# Designing a minibinder for a bacterial SMI1/KNR4 family protein

The surface this binder covers is a patch of strands and loops on a bacterial SMI1/KNR4 family protein. It mixes aromatic and acidic side chains with a proline and a loop rich in small residues.

Target sequence: MDILTRYLEAYESVIRGPVDAEVADAILTRHGVSNGSYRSWLLASGGGPIGPDWYDGVEELQQSQEKFKEEKWNVAGFVIGWDGAGNPIVLSNGGKILIEDHNFGGIHELAESFDELLAANIR

Starting minibinder, 85 residues: MERKMELILKGREIDGLTIIWRVTARSLKTGKEIEVTIRFYARNEEQKKFIIDQIKDEDDLLDFMERSISYRNLVNKILEEFEKQ

A model of the two together, with the target as the first chain:
């Protein structure tokens, strides 16, 4: 069973549910995002938790990009969520999932890819 | 992996989308104690409910802190404070 299906089964009760591809793709295309694993997750889940952190659905993504730009973070990429301390979680151009920690500093890798992010947070 | 501290929950407060835990962190090596306030800023009510439901006791809270970069750094800071005496 693939990673996304396992995630959806594990998080079924807390995710928002599927969204239209046209809605999601309008946002992703606007921001130059072509990551297939992330797109598949966004479409199927509509946003929600992965492990301890919240990842945006289509309702939050545009506002998150504006907030990310306004706050002038050092990490580069497309914001996909935020941790409980207000740090941005970013999908980088190379596909790595990064987080920038404003309290203790630094850019850290959460996962080598979006699929690995999902895998790390499934039992 | 060997756990190096335990948390003793003194109180939990909900302020809008912010969850606040007041804890005593106790070193399992030395018994030294530090008072810590842990804040979680939920993005929305859905996440707030999810986090409240996931964190039922002190062990859940410590596990949650160790899984997040920001809270893992706080855990490390607490461990450093234990060594300053």
């Amino acid at each position: 069973m693939d990673i996304l299906t396992r995630y959806l089964e594990a998080y079924e009760s807390v995710i928002r549910g599927p969204v239209d591809a046209e809605v999601a793709d309008a946002i992703l295309t606007r921001h130059g995002v072509s990551n297939g694993s992330y797109r598949s997750w966004l479409l199927a889940s509509g946003g929600g938790p992965i492990g301890p952190d919240w990842y945006d659905g289509v309702e939050e993504l545009q506002q998150s990009q504006e907030k990310f730009k306004e706050e002038k973070w050092n990490v580069a990429g497309f914001v996909i969520g935020w941790d409980g301390a207000g740090n941005p979680i970013v999908l980088s151009n190379g596909g790595k999932i990064l987080i920038e920690d404003h309290n203790f500093g630094g850019i850290h890798e959460l996962a080598e890819s979006f699929d690995e992010l999902l895998a790390a947070n499934i039992r | 992996m060997e756990r190096k501290m335990e948390l003793i929950l003194k109180g939990r407060e909900i302020d809008g989308l912010t969850i606040i835990w007041r804890v005593t962190a106790r070193s399992l090596k030395t018994g030294k104690e530090i008072e810590v306030t842990i804040r979680f800023y939920a993005r929305n009510e859905e996440q707030k409910k999810f986090i409240i439901d996931q964190i039922k006791d002190e062990d859940d809270l410590l596990d949650f802190m160790e899984r997040s970069i920001s809270y893992r750094n706080l855990v490390n800071k607490i461990l450093e404070e234990f060594e300053k005496q």

All structures and all shifts in binding described here come from computation, and none has been checked by experiment. Each step mutates the incumbent, meaning the best design so far, and is compared with it. Mutations always refer to the binder.

## Step 1

What do N44Y, F50I and S68Y do to the starting design?

Prediction: The variant is expected to be a weaker binder and is dropped. In the starting binder, loop residue N44 rests on target W54, F50 in helix 1 lies against target V14 and P49, and loop residue S68 grazes target D53 and D83. The variant cannot be placed reliably on the target, so its contacts are unknown.

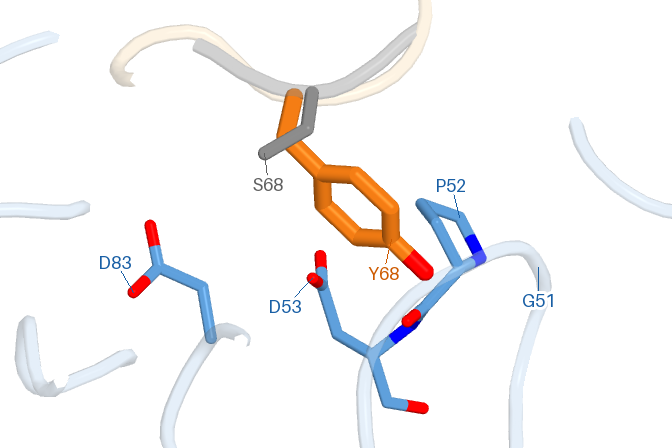
S68Y near target G51, P52, D53 and D83, overlaid on the earlier design's pose, with the old side chain gray, the new one orange and target residues blue. Dashes in these pictures mark polar contacts in a single prediction; the discussion ignores those that don't recur across predictions.

## Step 2

How does the design fare with R43E, F50T and Y71R?

Prediction: A weaker binder is expected, so the incumbent stays. Binder loop residue R43 normally pairs with target D56, hydrogen-bonds to target S64 and leans on target W54 and W82. Binder Y71, in helix 3, meets target G84. No dependable complex emerges for the variant, although a glutamate beside target D56 could plausibly be repelled.

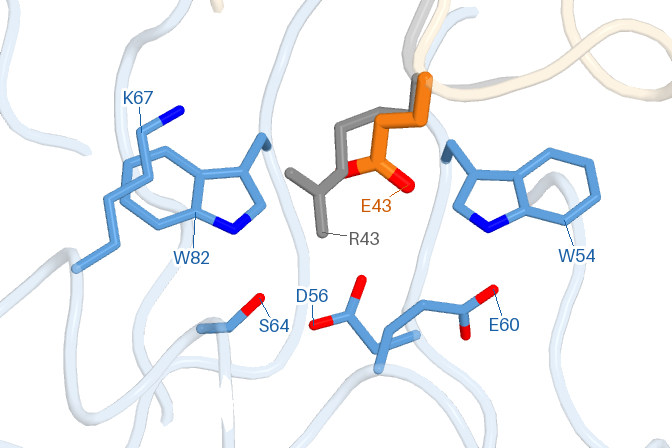
R43E, overlaid on the earlier pose, among target W54, D56, E60, S64, K67 and W82.

## Step 3

What follows from R43L, F50W and I69V?

Prediction: This combination is also expected to be a weaker binder and is set aside. Leucine cannot make the polar bonds of binder R43, tryptophan needs more room than F50, and valine shortens helix 3 residue I69, which touches target I99 and H108. Any of these might matter, but the variant's placement is too uncertain to tell.

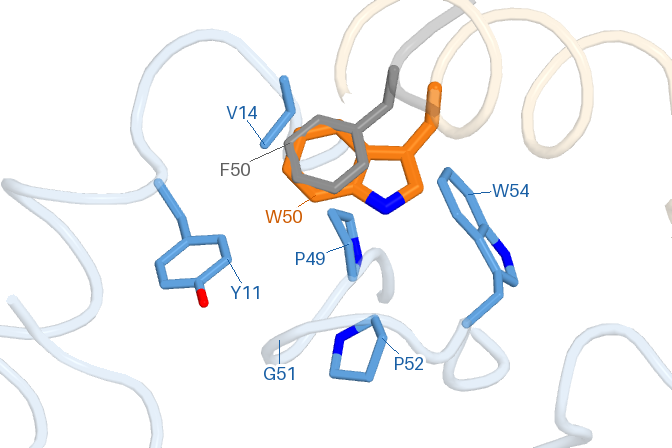
F50W beside target Y11, V14, P49, G51, P52 and W54.

## Step 4

What is the effect of F64L with N73H?

Prediction: Binding is expected to be about the same, and the incumbent is retained. In binder helix 2, leucine only brushes target P52, where F64 sat firmly. In helix 3, histidine keeps the hydrogen bond of N73 to target D101 and its contact with target F104. Binder N44 also gains a hydrogen bond to target E60. Both mutations seem tolerated, though opposing effects could cancel.

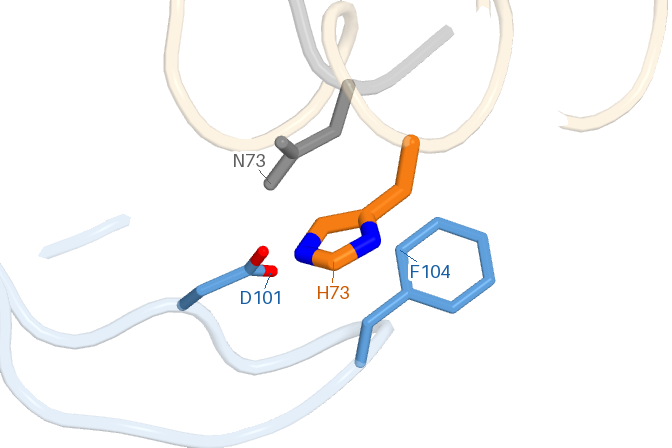
N73H with target D101 and F104.

## Step 5

How do N44A and S70K affect binding?

Prediction: They are expected to make a weaker binder, and neither is kept. Binder N44 touches target W54, while S70 in helix 3 hydrogen-bonds to target D83 and N87. Lysine might seem suited to an acidic neighbor, but it may be too long for a site that fits serine. With no trustworthy model of the new complex, that remains a guess.

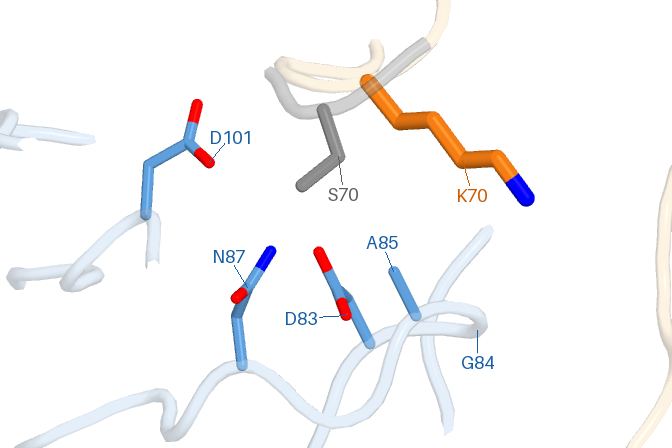
S70K near target D83, G84, A85, N87 and D101.

## Step 6

What happens with Y71F alone?

Prediction: The result is expected to be a stronger binder and becomes the incumbent. Removing the hydroxyl costs a hydrogen bond to the backbone of target G84, but the ring now lies across both G84 and A85. A plain aromatic ring probably fits these small residues better, with no polar group to strip of water. Binder R43 also moves away from target W54 and from the like charge of target K67.

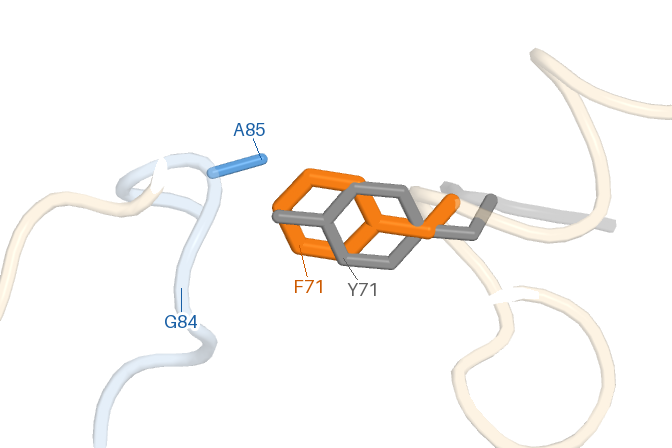
Y71F against target G84 and A85.

## Step 7

With F71 in place, what do F50V and R67N bring?

Prediction: A much weaker binder is expected, and the pair is discarded. Binder F50 covers target V14 and P49, whereas R67 in helix 2 only skims target G51 and P52. Losing the large ring is therefore the likelier cause, though it is not tested alone and the variant has no reliable bound position.

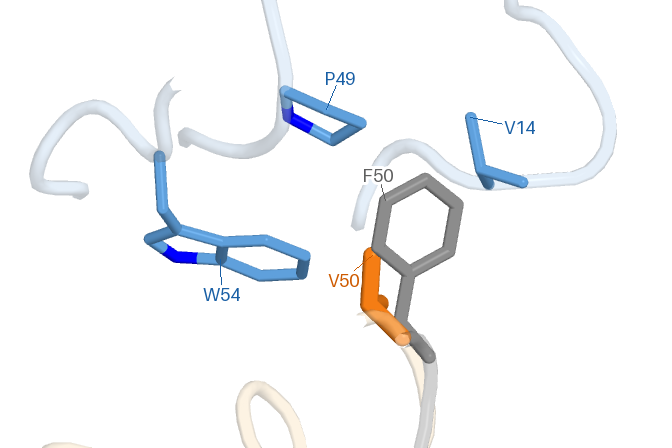
F50V, overlaid on the earlier pose, near target V14, P49 and W54.

## Step 8

Where do F64H and S68T leave the design?

Prediction: It is expected to bind about as well as before, so the incumbent stands. Binder positions 64 and 68 both rest against target P52 before and after the change. Histidine still offers a flat ring and threonine stays close to serine in size, which may explain the tolerance.

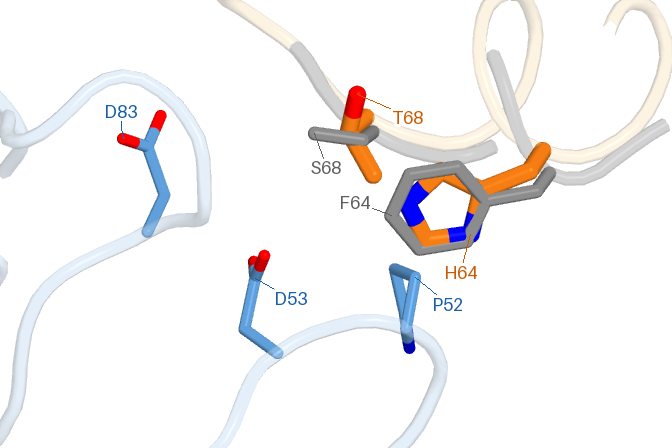
S68T and F64H around target P52, D53 and D83.

## Step 9

What comes of R43Q together with I69Q?

Prediction: This pair is expected to give a stronger binder, and both are carried forward. Binder position 43 gives up its salt bridge to target D56 and its hydrogen bond to target S64. It now hydrogen-bonds to target K67 while staying on target W82. Unlike arginine, glutamine can accept a hydrogen bond from lysine, which may help.

Binder Q69 touches target I99 and H108, where isoleucine touched I99 and L110, and binder F40 leaves target G84. The gain cannot be assigned to either mutation alone.

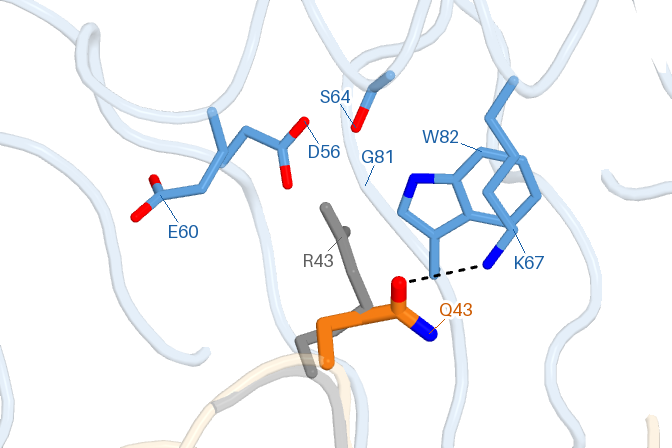
R43Q among target D56, E60, S64, K67, G81 and W82.

## Step 10

What does F71Y do in this new background?

Prediction: The reversal is expected to be a much weaker binder, so F71 stays. Tyrosine recovers its hydrogen bond to the backbone of target G84 but loses target A85. Binder Q43, F50 and R67 lose their contacts with target K67, W54 and P52 respectively, although F40, Q43 and N44 pick up others. The hydroxyl seems to shift the wider interface, showing how an added hydrogen bond can come at a net cost.

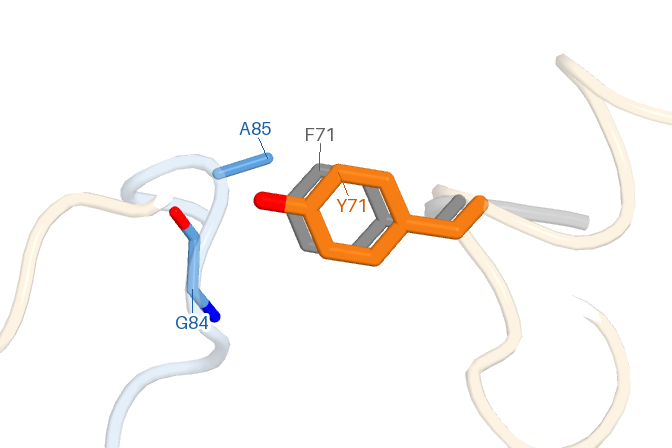
F71Y beside target G84 and A85.

## Step 11

How does a variant with Y41K and L74Y compare?

Prediction: It is expected to be a far weaker binder and is not adopted. Binder loop position 41 keeps its backbone hydrogen bond to target G84 but stops touching target A85. In helix 3, L74 lay against target F104, while tyrosine finds no lasting partner. The bond from binder Q43 to target K67 also disappears. Either mutation could be responsible.

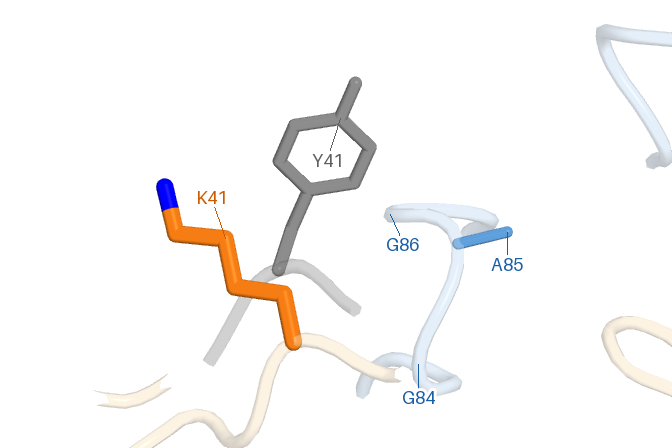
Y41K next to target G84, A85 and G86.

## Step 12

What results from S68N and N73S?

Prediction: These are expected to produce a much weaker binder, leaving the incumbent in place. Binder N68 trades contact with target P52 for a hydrogen bond to target D53, while S73 still reaches target D101 and F104. Binder Q43 again loses target K67. These losses may contribute, but the contacts do not fully explain so large a drop.

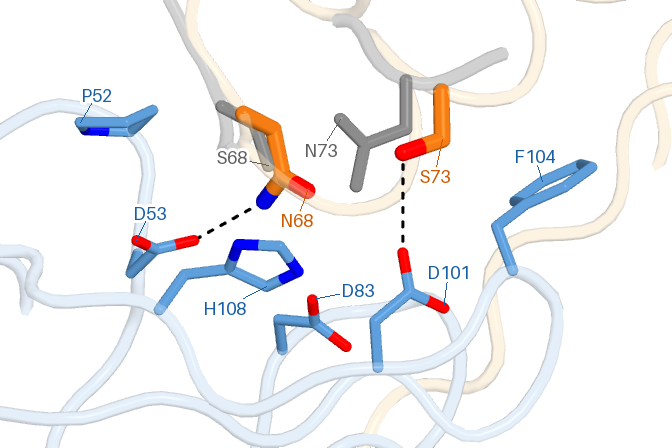
N73S and S68N with target P52, D53, D83, D101, F104 and H108.

## Step 13

What difference does F64W make?

Prediction: Tryptophan is expected to make this a weaker binder, so F64 remains. Both rings sit on target P52, and the contacts offer no explanation. Since variants carrying leucine or histidine here were roughly neutral, the extra bulk may be the problem.

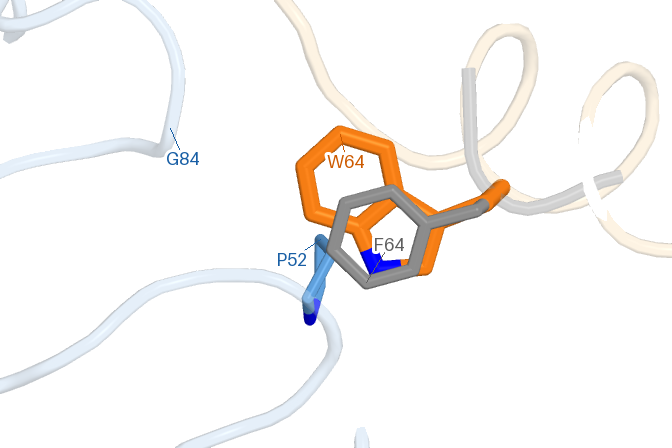
F64W near target P52 and G84.

## Step 14

How do R39P, Y41K and L74Y act together?

Prediction: The trio is expected to be a weaker binder and is passed over. Binder R39, in strand 3, lightly touched target G84, and proline has no stable contact there. K41 and Y74 again give up target A85 and F104. Binder Q43 shifts from target K67 and W82 to W54, and binder E46 loses its salt bridge to target R16. The damage appears spread across the interface.

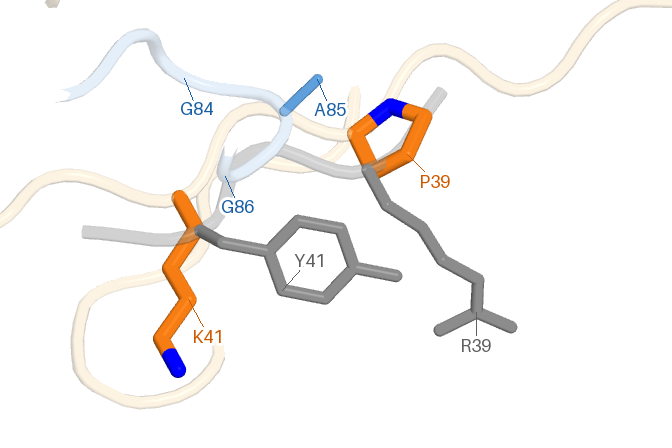
Y41K and R39P beside target G84, A85 and G86.

## Step 15

What is the outcome of M5L, Y41K and A42P?

Prediction: A stronger binder is expected, and all three join the incumbent. Binder K41 keeps the backbone hydrogen bond to target G84, which needs no particular side chain, but loses target A85. Binder P42 now grazes target G84, and F40 settles back onto it. Position 5, in binder strand 1, makes no lasting target contact either way.

Proline may stiffen the loop in a useful shape, although no mutation is isolated. Lysine at 41 is evidently acceptable here, which casts suspicion on L74Y in steps 11 and 14.

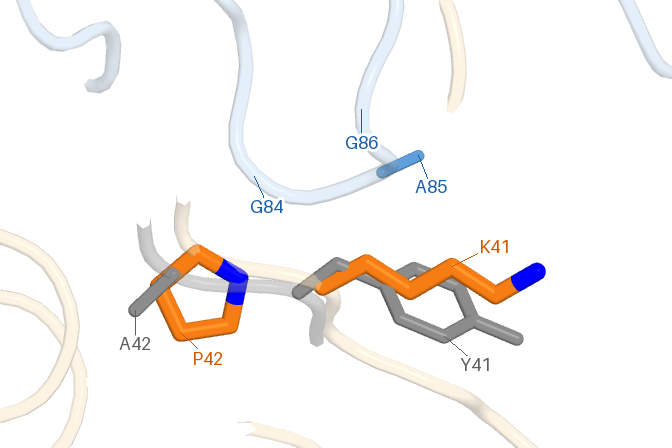
Y41K and A42P alongside target G84, A85 and G86.

## Step 16

What changes with R22P, D59E and L74Y?

Prediction: The variant is expected to be a weaker binder, and the incumbent holds. Binder positions 22, in strand 2, and 59, in helix 2, have no persistent target contact before or after. This time Y74 stays on target F104, while binder F40 loses target G84. The contacts explain little, but proline lacks a backbone hydrogen donor and could disturb the binder's own sheet.

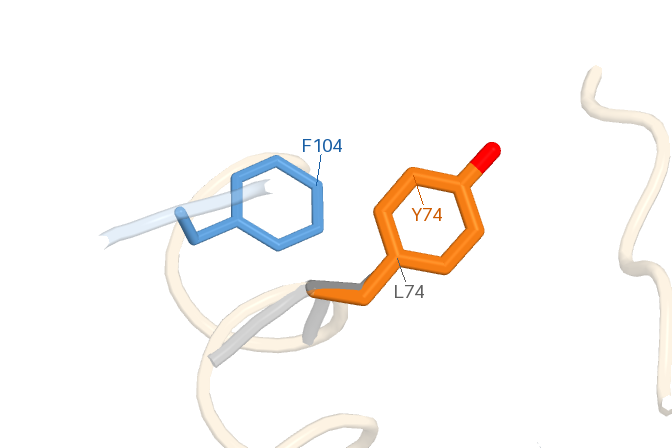
L74Y with target F104.

## The resulting design

The best design overall is the one from step 15, which is expected to be a much stronger binder than the start. It carries M5L, Y41K, A42P, R43Q, I69Q and Y71F.

Final sequence: MERKLELILKGREIDGLTIIWRVTARSLKTGKEIEVTIRFKPQNEEQKKFIIDQIKDEDDLLDFMERSQSFRNLVNKILEEFEKQ

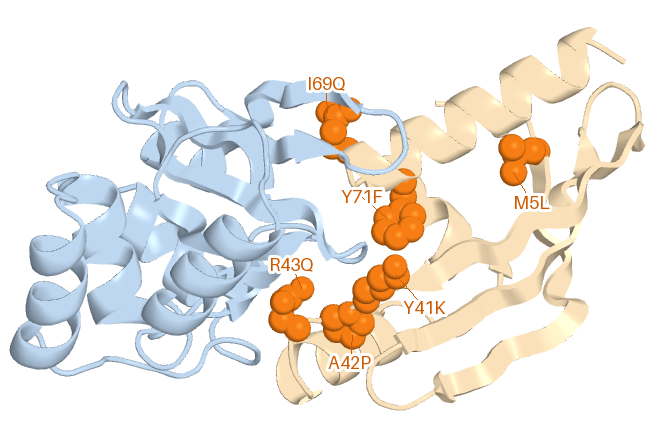
The whole final complex, with the target pale blue, the binder pale orange and side chains that differ from the start as orange spheres.

## What this target wants

The predictions favor nonpolar cover for the target's small residues and prolines. The clearest case is phenylalanine at binder position 71, over target G84 and A85. Binder F40 and the backbone of position 41 hold the same loop, with proline at 42 a possible aid. Binder F50 spans target P49, P52 and W54, while F64, R67 and a small side chain at 68 gather around target P52. Binder L74 and K77 lie against target F104.

Around these contacts, the predictions favor mostly neutral polar side chains. Binder Q43 bonds to target K67, S70 to target D83 and N87, and N73 to target D101. Binder Q47 bonds to the backbone of target W82 and D83, and Q69 lies along target I99, H108 and L110. Binder E46 adds a salt bridge to target R16.

Single mutations argue against tyrosine at binder position 71 and tryptophan at 64. With less certainty, because they come only in combinations, the predictions also disfavor replacing F50, placing lysine at 70 or tyrosine at 74, pairing S68N with N73S, and putting proline into the binder's strands.